Nanobody substitutions against a DUF465 domain-containing protein

The target is a DUF465 domain-containing protein with the sequence: MPVKHNLYADLGVTAEEFEAHKKKDSRLSTLEEDYLRKDKQVVEAEENASADEEVNRLRKERLKIKDEITVHLRKP

The starting binder is a nanobody, numbered sequentially along its chain: QVQLQESGGGLVQPGSSLRLSCAASGFIFKFYNMHWVRQAPGKGPEWVSSISPNGGTTNYATSVKGRFSISRDNPSKTLYLQMNSLRPEDSAVYYCARALLSTPYADDSSFDYRGQGTQVTVSS

Modelled complex:
């Protein structure tokens, strides 16, 4: 069964904390949009029982975007 | 075997318009952010524009904002760049590129594939 991925919980931040970071780093806003779009693709592929290889590729791509967000959250 | 093939370049006068196309194959086109990047002789690559997978979000470099328009047609797996009010400084080889991110970093590391490019030359 598809599960919507909770970005903020995975990052260990609250929505308020994440919004504060976005004010200091405008790229976080575009990265969040990239993540949410990829997450929607993952969910739809899981719900449609797409081939395992395609679902795994989409999950890896989603993880790469989350990793990029983590880099920006660590910026001084 | 991801393939991106640009077309539509040419030699034009300042103030002219051109429309670039990029034919994509070998991947699920509608899942990826697509970009235009240009490179003038003796310079590094310059990001020009991006478009989200469903076409709903577009971004432009300051140097082209208001003059260029990016679009995509997902059924035909084609990316476009409408270039209006062309200037000599727009002369470059234009590449379409696939990226995971909608806004790449200044270096080229954020693009995983690009085409061979199409030459745009703006001169009197």
């Amino acid at each position: 069964m598809p599960v919507k991925h909770n970005l903020y919980a995975d990052l260990g931040v609250t929505a308020e904390e994440f919004e504060a970071h976005k004010k200091k780093d405008s790229r976080l806003s575009t990265l969040e949009e990239d993540y949410l779009r990829k997450d929607k693709q993952v969910v739809e592929a899981e719900e449609n029982a797409s081939a395992d290889e395609e679902v795994n590729r989409l999950r890896k791509e989603r993880l790469k975007i989350k990793d990029e967000i983590t880099v920006h959250l660590r910026k001084p | 075997q991801v393939q991106l093939q640009e077309s539509g370049g040419g030699l034009v006068q300042p103030g002219s318009s051109l429309r670039l196309s990029c034919a994509a194959s070998g991947f699920i086109f509608k899942f990826y952010n697509m970009h235009w990047v240009r490179q003038a002789p003796g310079k590094g690559p310059e990001w020009v524009s991006s478009i989200s997978p469903n076409g709903g979000t577009t971004n432009y470099a300051t140097s082209v904002k208001g003059r260029f328009s990016i679009s995509r047609d997902n059924p035909s797996k084609t990316l476009y760049l409408q270039m209006n009010s062309l200037r000599p400084e727009d002369s470059a080889v234009y590449y379409c590129a696939r990226a995971l991110l909608s806004t790449p970093y200044a270096d080229d590391s954020s693009f995983d594939y690009r085409g061979q490019g199409t030459q745009v030359t703006v001169s009197s």

All structures and binding outcomes here are computed predictions, untested by experiment.

Is the variant with asparagine 33 to leucine and proline 104 to methionine predicted to bind more strongly or weakly than the starting design? More weakly. Asn33, in the binder's CDR1 loop, only grazes target Asp34, and Pro104, in CDR3, has no lasting contact. The candidate cannot be placed reliably on the target. Altered loop shapes may be responsible, but neither substitution can be singled out.

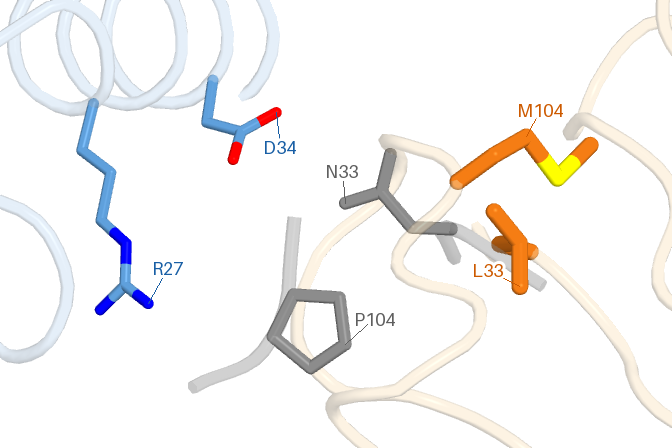
Asparagine 33 to leucine and proline 104 to methionine, with old side chains gray, new ones orange, and target Arg27 and Asp34 blue. These views use one predicted model apiece and draw its polar contacts as dashes; the text goes by what most predictions agree on, which may be fewer bonds.

Does lysine 30 to serine, together with serine 102 to histidine, compromise recognition of the target? Yes, predicted recognition suffers. Binder Lys30 only brushes target Gln41, but binder Ser102 hydrogen-bonds to target Asp34 through both backbone and side chain. No dependable binding arrangement emerges. Histidine may be too bulky for serine's place, though its effect is not isolated.

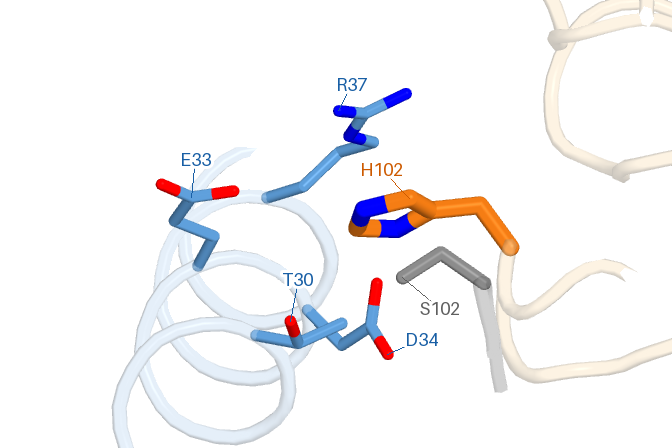
Serine 102 to histidine, with target Thr30, Glu33, Asp34 and Arg37.

Would the binder bind better or worse after phenylalanine 31 to lysine? Worse, by prediction. In CDR1, Phe31 rests against target Gln41 and Leu58 and makes backbone hydrogen bonds to Lys38 and Gln41. The lysine candidate's placement is uncertain, suggesting that a flexible, charged chain cannot replace the ring's broad surface.

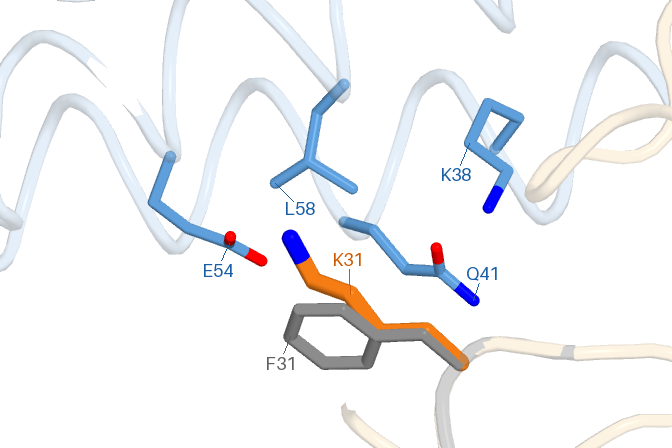
Phenylalanine 31 to lysine, overlaid on the earlier pose, with target Lys38, Gln41 and Leu58.

Is the tyrosine 105 to arginine variant a stronger or weaker binder than the running best? Neither, it is predicted to be about on par. In CDR3, Tyr105 lightly touches target Arg27, whereas arginine forms a salt bridge with target Glu68. That pairing brings no evident gain, and the starting design stays.

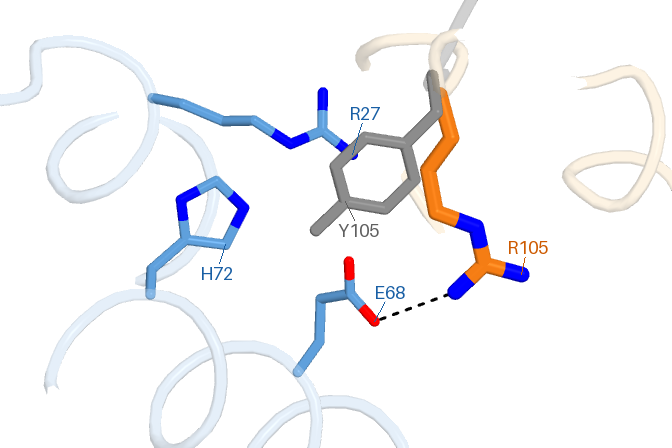
Tyrosine 105 to arginine, with target Arg27, Glu68 and His72.

Does leucine 101 to tyrosine compromise recognition? No, predicted recognition improves, and this candidate becomes the running best. Leu101 in CDR3 lies against target Leu31 and Ile65. Tyrosine keeps those contacts and also reaches target Glu68, so its larger ring probably covers the helical surface more fully.

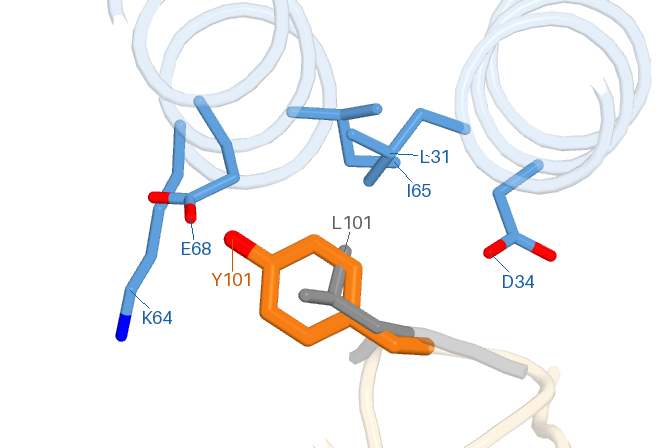
Leucine 101 to tyrosine, with target Leu31, Ile65 and Glu68.

Would binding be better or worse after leucine 100 to lysine? Far worse, according to the prediction. Leu100 in CDR3 nestles against target Glu61, Lys64 and Ile65, and with lysine no reliable complex emerges. Although Glu61 offers an opposite charge, a positive group may be poorly tolerated beside Lys64 and the nonpolar Ile65.

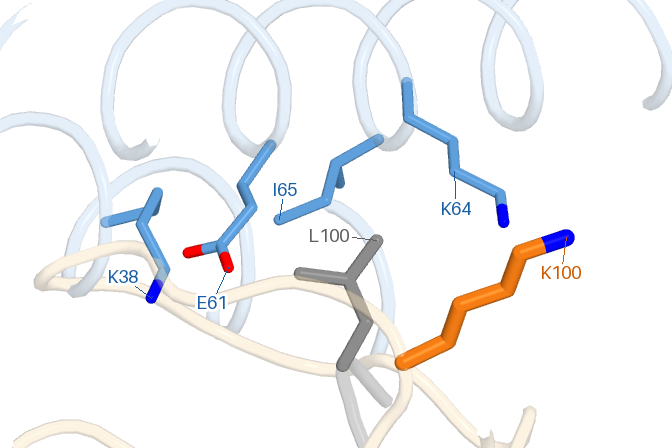
Leucine 100 to lysine, overlaid on the earlier pose, with target Glu61, Lys64 and Ile65.

Does tyrosine 32 to tryptophan make a stronger or weaker binder? A much weaker one, as modelled. Tyr32 in CDR1 both leans on target Glu61 and hydrogen-bonds to it. The candidate has no well-defined position on the target, plausibly because tryptophan lacks the hydroxyl and needs more room.

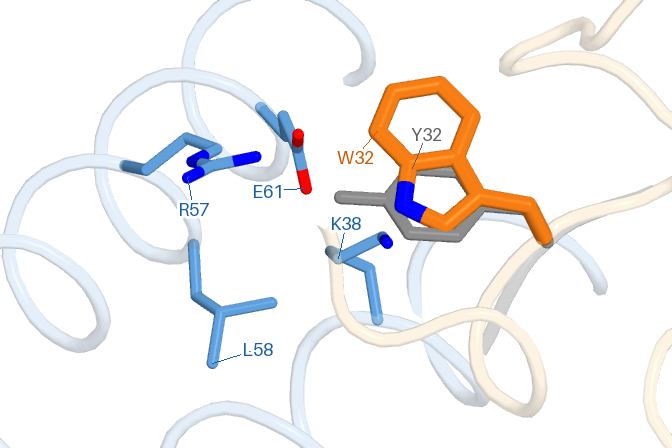
Tyrosine 32 to tryptophan, with target Lys38, Arg57, Leu58 and Glu61.

Do serine 52 to arginine and arginine 98 to asparagine together compromise recognition? Yes, predicted recognition declines. Ser52 in CDR2 skims target Arg37; arginine there forms a salt bridge with target Glu33 but brings its positive charge close to Arg37. Binder position 98 has no stable contact before or after.

Elsewhere, binder Lys30 gains a salt bridge to target Glu44, which binder Phe31 now touches too. Backbone hydrogen bonds from binder Phe31 to target Lys38 and from binder Thr103 to target Arg27 disappear. Repulsion and lost bonds may outweigh the gains, but either substitution could be responsible.

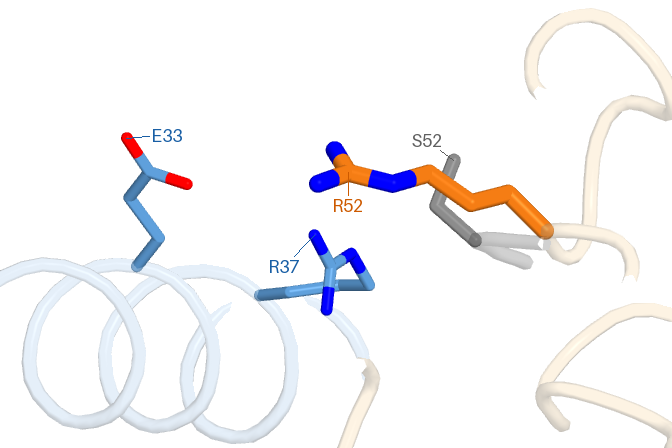
Serine 52 to arginine, with target Glu33 and Arg37.

Would the binder fare better or worse after leucine 100 to valine? Worse, in the prediction. Valine still touches target Glu61 and Ile65 but loses Lys64, which binder Tyr101 picks up. Binder Asp112 comes near the like-charged target Glu61, and binder Phe31 and Thr103 lose their backbone bonds to target Lys38 and Arg27, respectively. Alongside the lysine result, this suggests that both reach and nonpolar character matter here.

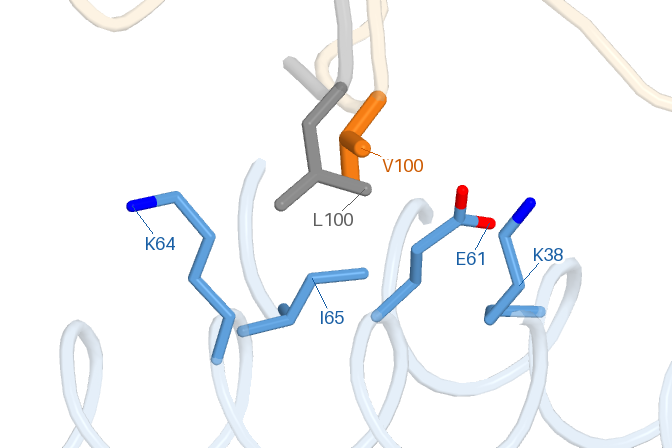
Leucine 100 to valine, with target Glu61, Lys64 and Ile65.

Is the phenylalanine 31 to arginine variant stronger or weaker than the running best? Its predicted binding is far weaker. The ring that meets target Gln41 and Leu58 is gone, and the candidate cannot be positioned with confidence. As with lysine, a long, positive side chain seems unsuited to this patch.

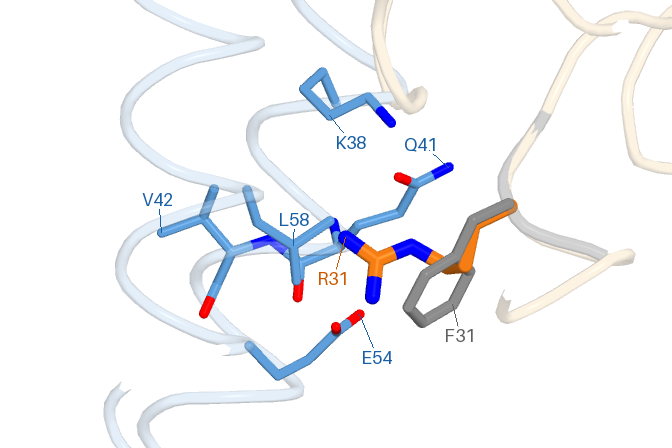
Phenylalanine 31 to arginine, overlaid on the earlier pose, with target Lys38, Gln41 and Leu58.

Does tyrosine 105 to phenylalanine compromise recognition? No, predicted recognition is essentially unaffected, and the running best stands. Binder Tyr105 now lies against target Arg27 and Glu68, while phenylalanine keeps only Arg27. Binder Thr103 also loses its hydrogen bonds to Arg27. The tyrosine hydroxyl nevertheless appears dispensable.

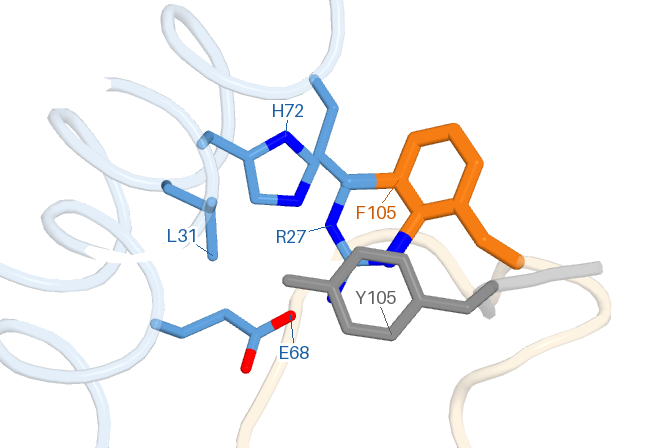
Tyrosine 105 to phenylalanine, with target Arg27, Glu68 and His72.

Would the binder bind better or worse after phenylalanine 31 to tyrosine? Better, as computed, and the substitution joins Tyr101 in the running best. Tyrosine preserves the packing against target Gln41 and Leu58 and the backbone hydrogen bonds to Lys38 and Gln41. These unchanged contacts do not explain the gain.

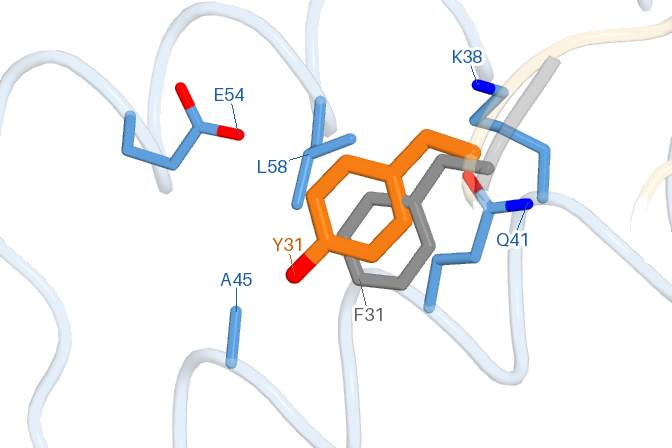
Phenylalanine 31 to tyrosine, with target Lys38, Gln41, Glu54 and Leu58.

Is a candidate with isoleucine 28 to phenylalanine and serine 102 to leucine stronger or weaker? It is predicted to bind much more weakly, with no trustworthy placement. Ile28 in CDR1 touches target Glu54, and binder Ser102 hydrogen-bonds to target Asp34. Both replacements add bulk, and leucine has no hydroxyl to offer the aspartate, so either could contribute.

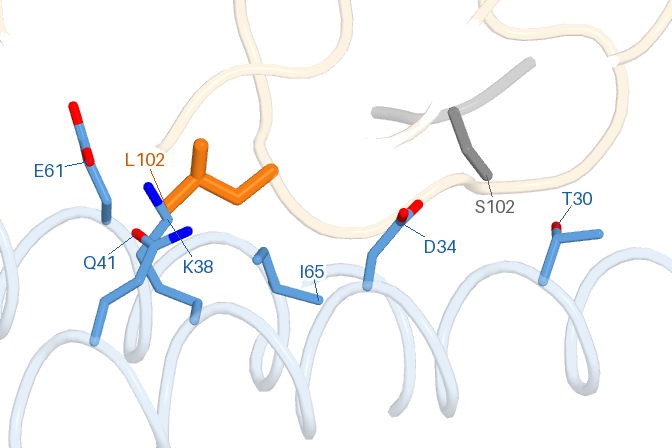
Serine 102 to leucine, overlaid on the earlier pose, with target Thr30, Asp34 and Lys38.

Does tyrosine 101 to arginine compromise recognition? Yes, severely in the prediction, leaving the binding geometry unresolved. Binder Tyr101 covers target Leu31, Ile65 and Glu68. Arginine could in principle pair with the glutamate, but its charge probably suits the nonpolar Leu31 and Ile65 poorly.

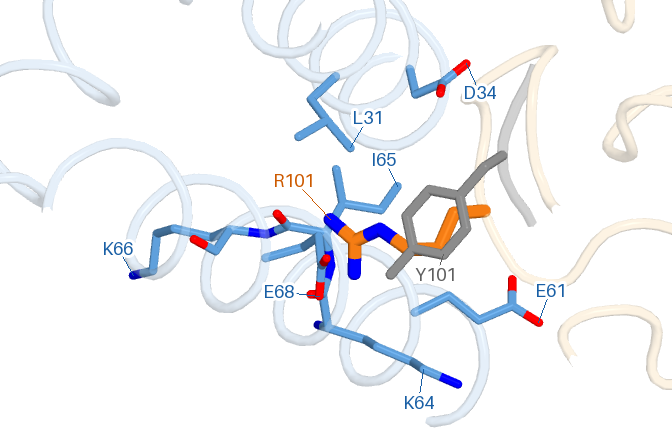
Tyrosine 101 to arginine, overlaid on the earlier pose, with target Leu31, Ile65 and Glu68.

Would binding be better or worse after alanine 99 to serine and tyrosine 105 to aspartate? Far better, by prediction, and both CDR3 substitutions enter the running best. Position 99 makes no persistent contact in either form. Tyr105 at this stage touches target Arg27 and His72 and hydrogen-bonds to Glu68 and His72. Aspartate instead forms a salt bridge with Arg27, despite lying near the negative Glu68.

Binder Tyr31 also gains a hydrogen bond to target Glu54, and binder Thr103 another to target Thr30, while binder Leu100 loses contact with target Ile65. The salt bridge is a plausible contributor, but Ser99 could influence the loop's shape, so the credit belongs to the pair.

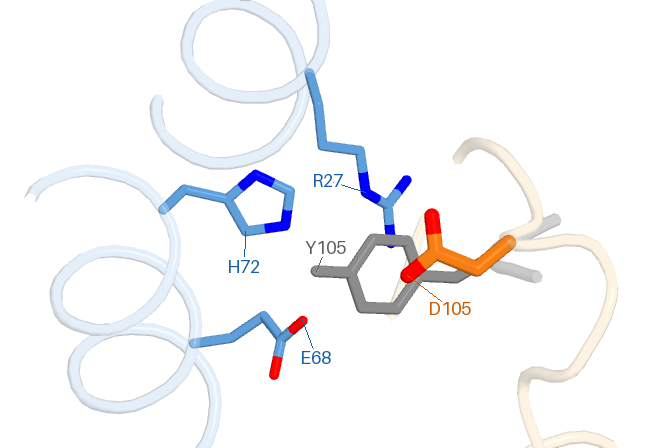
Tyrosine 105 to aspartate, with target Arg27, Glu68 and His72.

Is the aspartate 108 to asparagine variant a stronger or weaker binder? Neither, its expected binding is similar, and the running best keeps aspartate. This CDR3 position has no sustained target contact with either residue, which may be why removing the charge matters little.

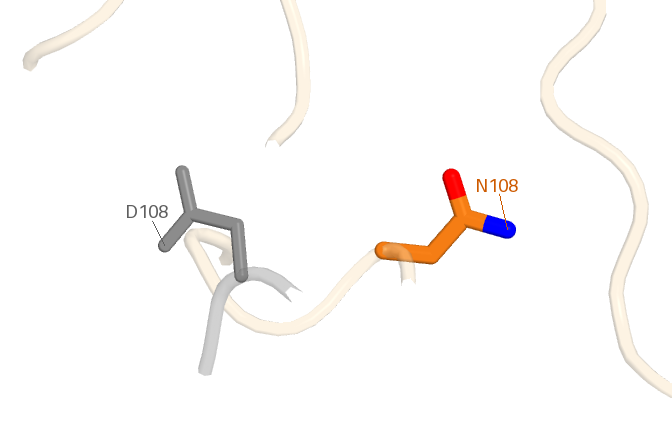
Aspartate 108 to asparagine, with the old binder overlaid on the new pose and no target residue close enough to draw.

Does returning tyrosine 31 to phenylalanine compromise recognition? Yes, modelled recognition weakens. Phenylalanine keeps the contacts with target Lys38, Gln41 and Leu58 but loses both packing and hydrogen bonding with Glu54. The hydroxyl therefore seems useful, although tyrosine's earlier advantage appears without that bond.

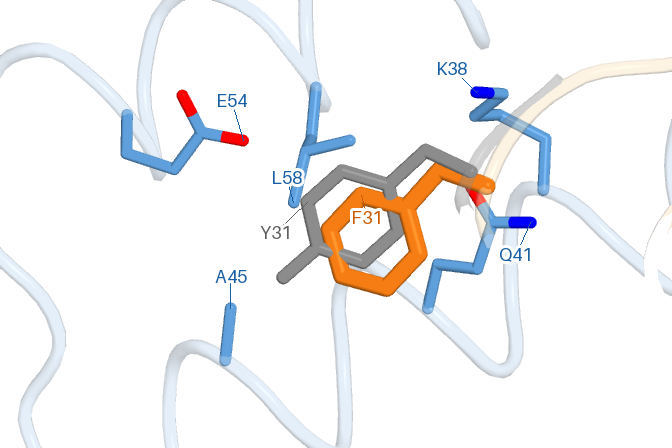
Tyrosine 31 to phenylalanine, with target Lys38, Gln41, Glu54 and Leu58.

Would the binder do better or worse after returning tyrosine 101 to leucine? Worse, the prediction indicates. Leucine retains target Leu31 and Ile65 but falls short of Glu68, and binder Ser52 loses its contact with target Arg37. This again suggests that tyrosine's extra reach helps.

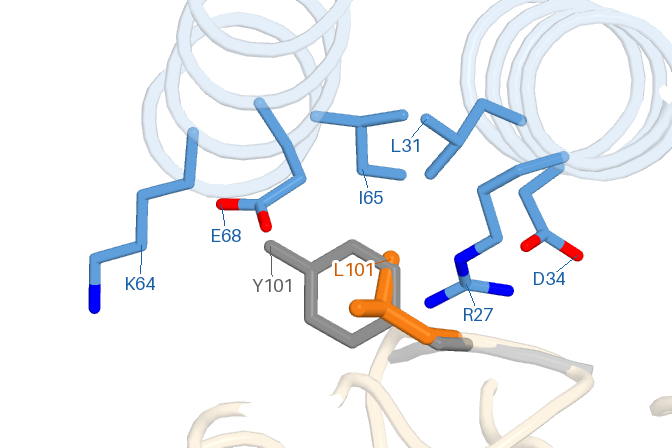
Tyrosine 101 to leucine, with target Leu31, Ile65 and Glu68.

Is the threonine 103 to proline variant stronger or weaker than the running best? Far weaker in predicted binding, with no reliable fit to the target. Thr103 in CDR3 hydrogen-bonds to target Arg27 through backbone and side chain, and both touches and hydrogen-bonds to target Thr30. Proline removes the hydroxyl and constrains the backbone, which probably disrupts this network.

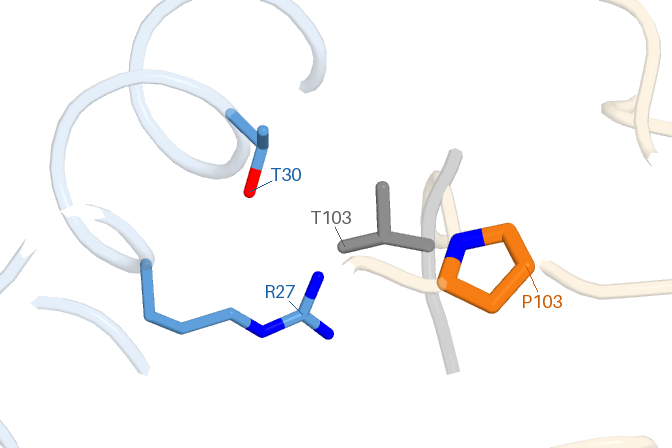
Threonine 103 to proline, with target Arg27 and Thr30.

The best design overall carries phenylalanine 31 to tyrosine, alanine 99 to serine, leucine 101 to tyrosine and tyrosine 105 to aspartate. It is predicted to bind far better than the start, with a confidently modelled interface.

Its sequence is: QVQLQESGGGLVQPGSSLRLSCAASGFIFKYYNMHWVRQAPGKGPEWVSSISPNGGTTNYATSVKGRFSISRDNPSKTLYLQMNSLRPEDSAVYYCARSLYSTPDADDSSFDYRGQGTQVTVSS

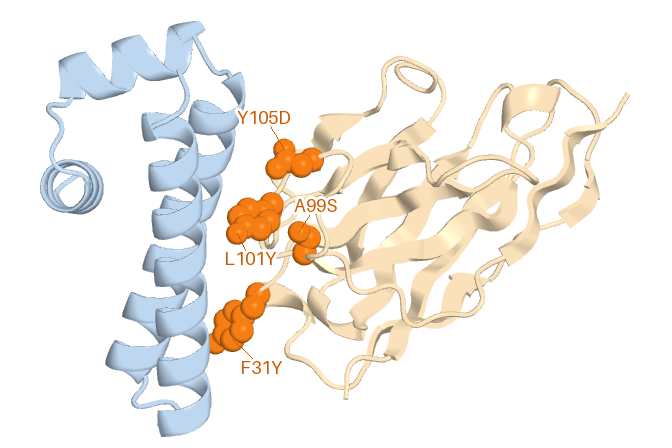
The whole final complex, with the target pale blue, the binder pale orange and side chains that differ from the start as orange spheres.

What does this target want from a binder? The predictions favor aromatic and nonpolar side chains laid against its helices, supported by well-placed hydrogen bonds. In CDR1, they favor Tyr31 against target Gln41, Glu54 and Leu58, and Tyr32 bonded to target Glu61. Binder Ile28 touches target Glu54, while Ser52, Pro53 and Thr57 of CDR2 meet target Arg37, though their individual importance is untested.

In CDR3, the predictions favor leucine at 100 against target Glu61 and Lys64, and tyrosine at 101 across target Leu31, Ile65 and Glu68. Small hydroxyl-bearing residues follow: Ser102 for target Asp34, and Thr103 for target Arg27 and Thr30. Binder position 105 tolerates varied side chains, but does best as an aspartate facing Arg27, in combination with binder Ser99.

The predictions disfavor positive charges at binder positions 31, 100 and 101, a shorter side chain at 100, tryptophan at 32 and proline at 103. Bulky residues at 102 and arginine at 52 also look unfavorable, although that evidence comes only from paired substitutions.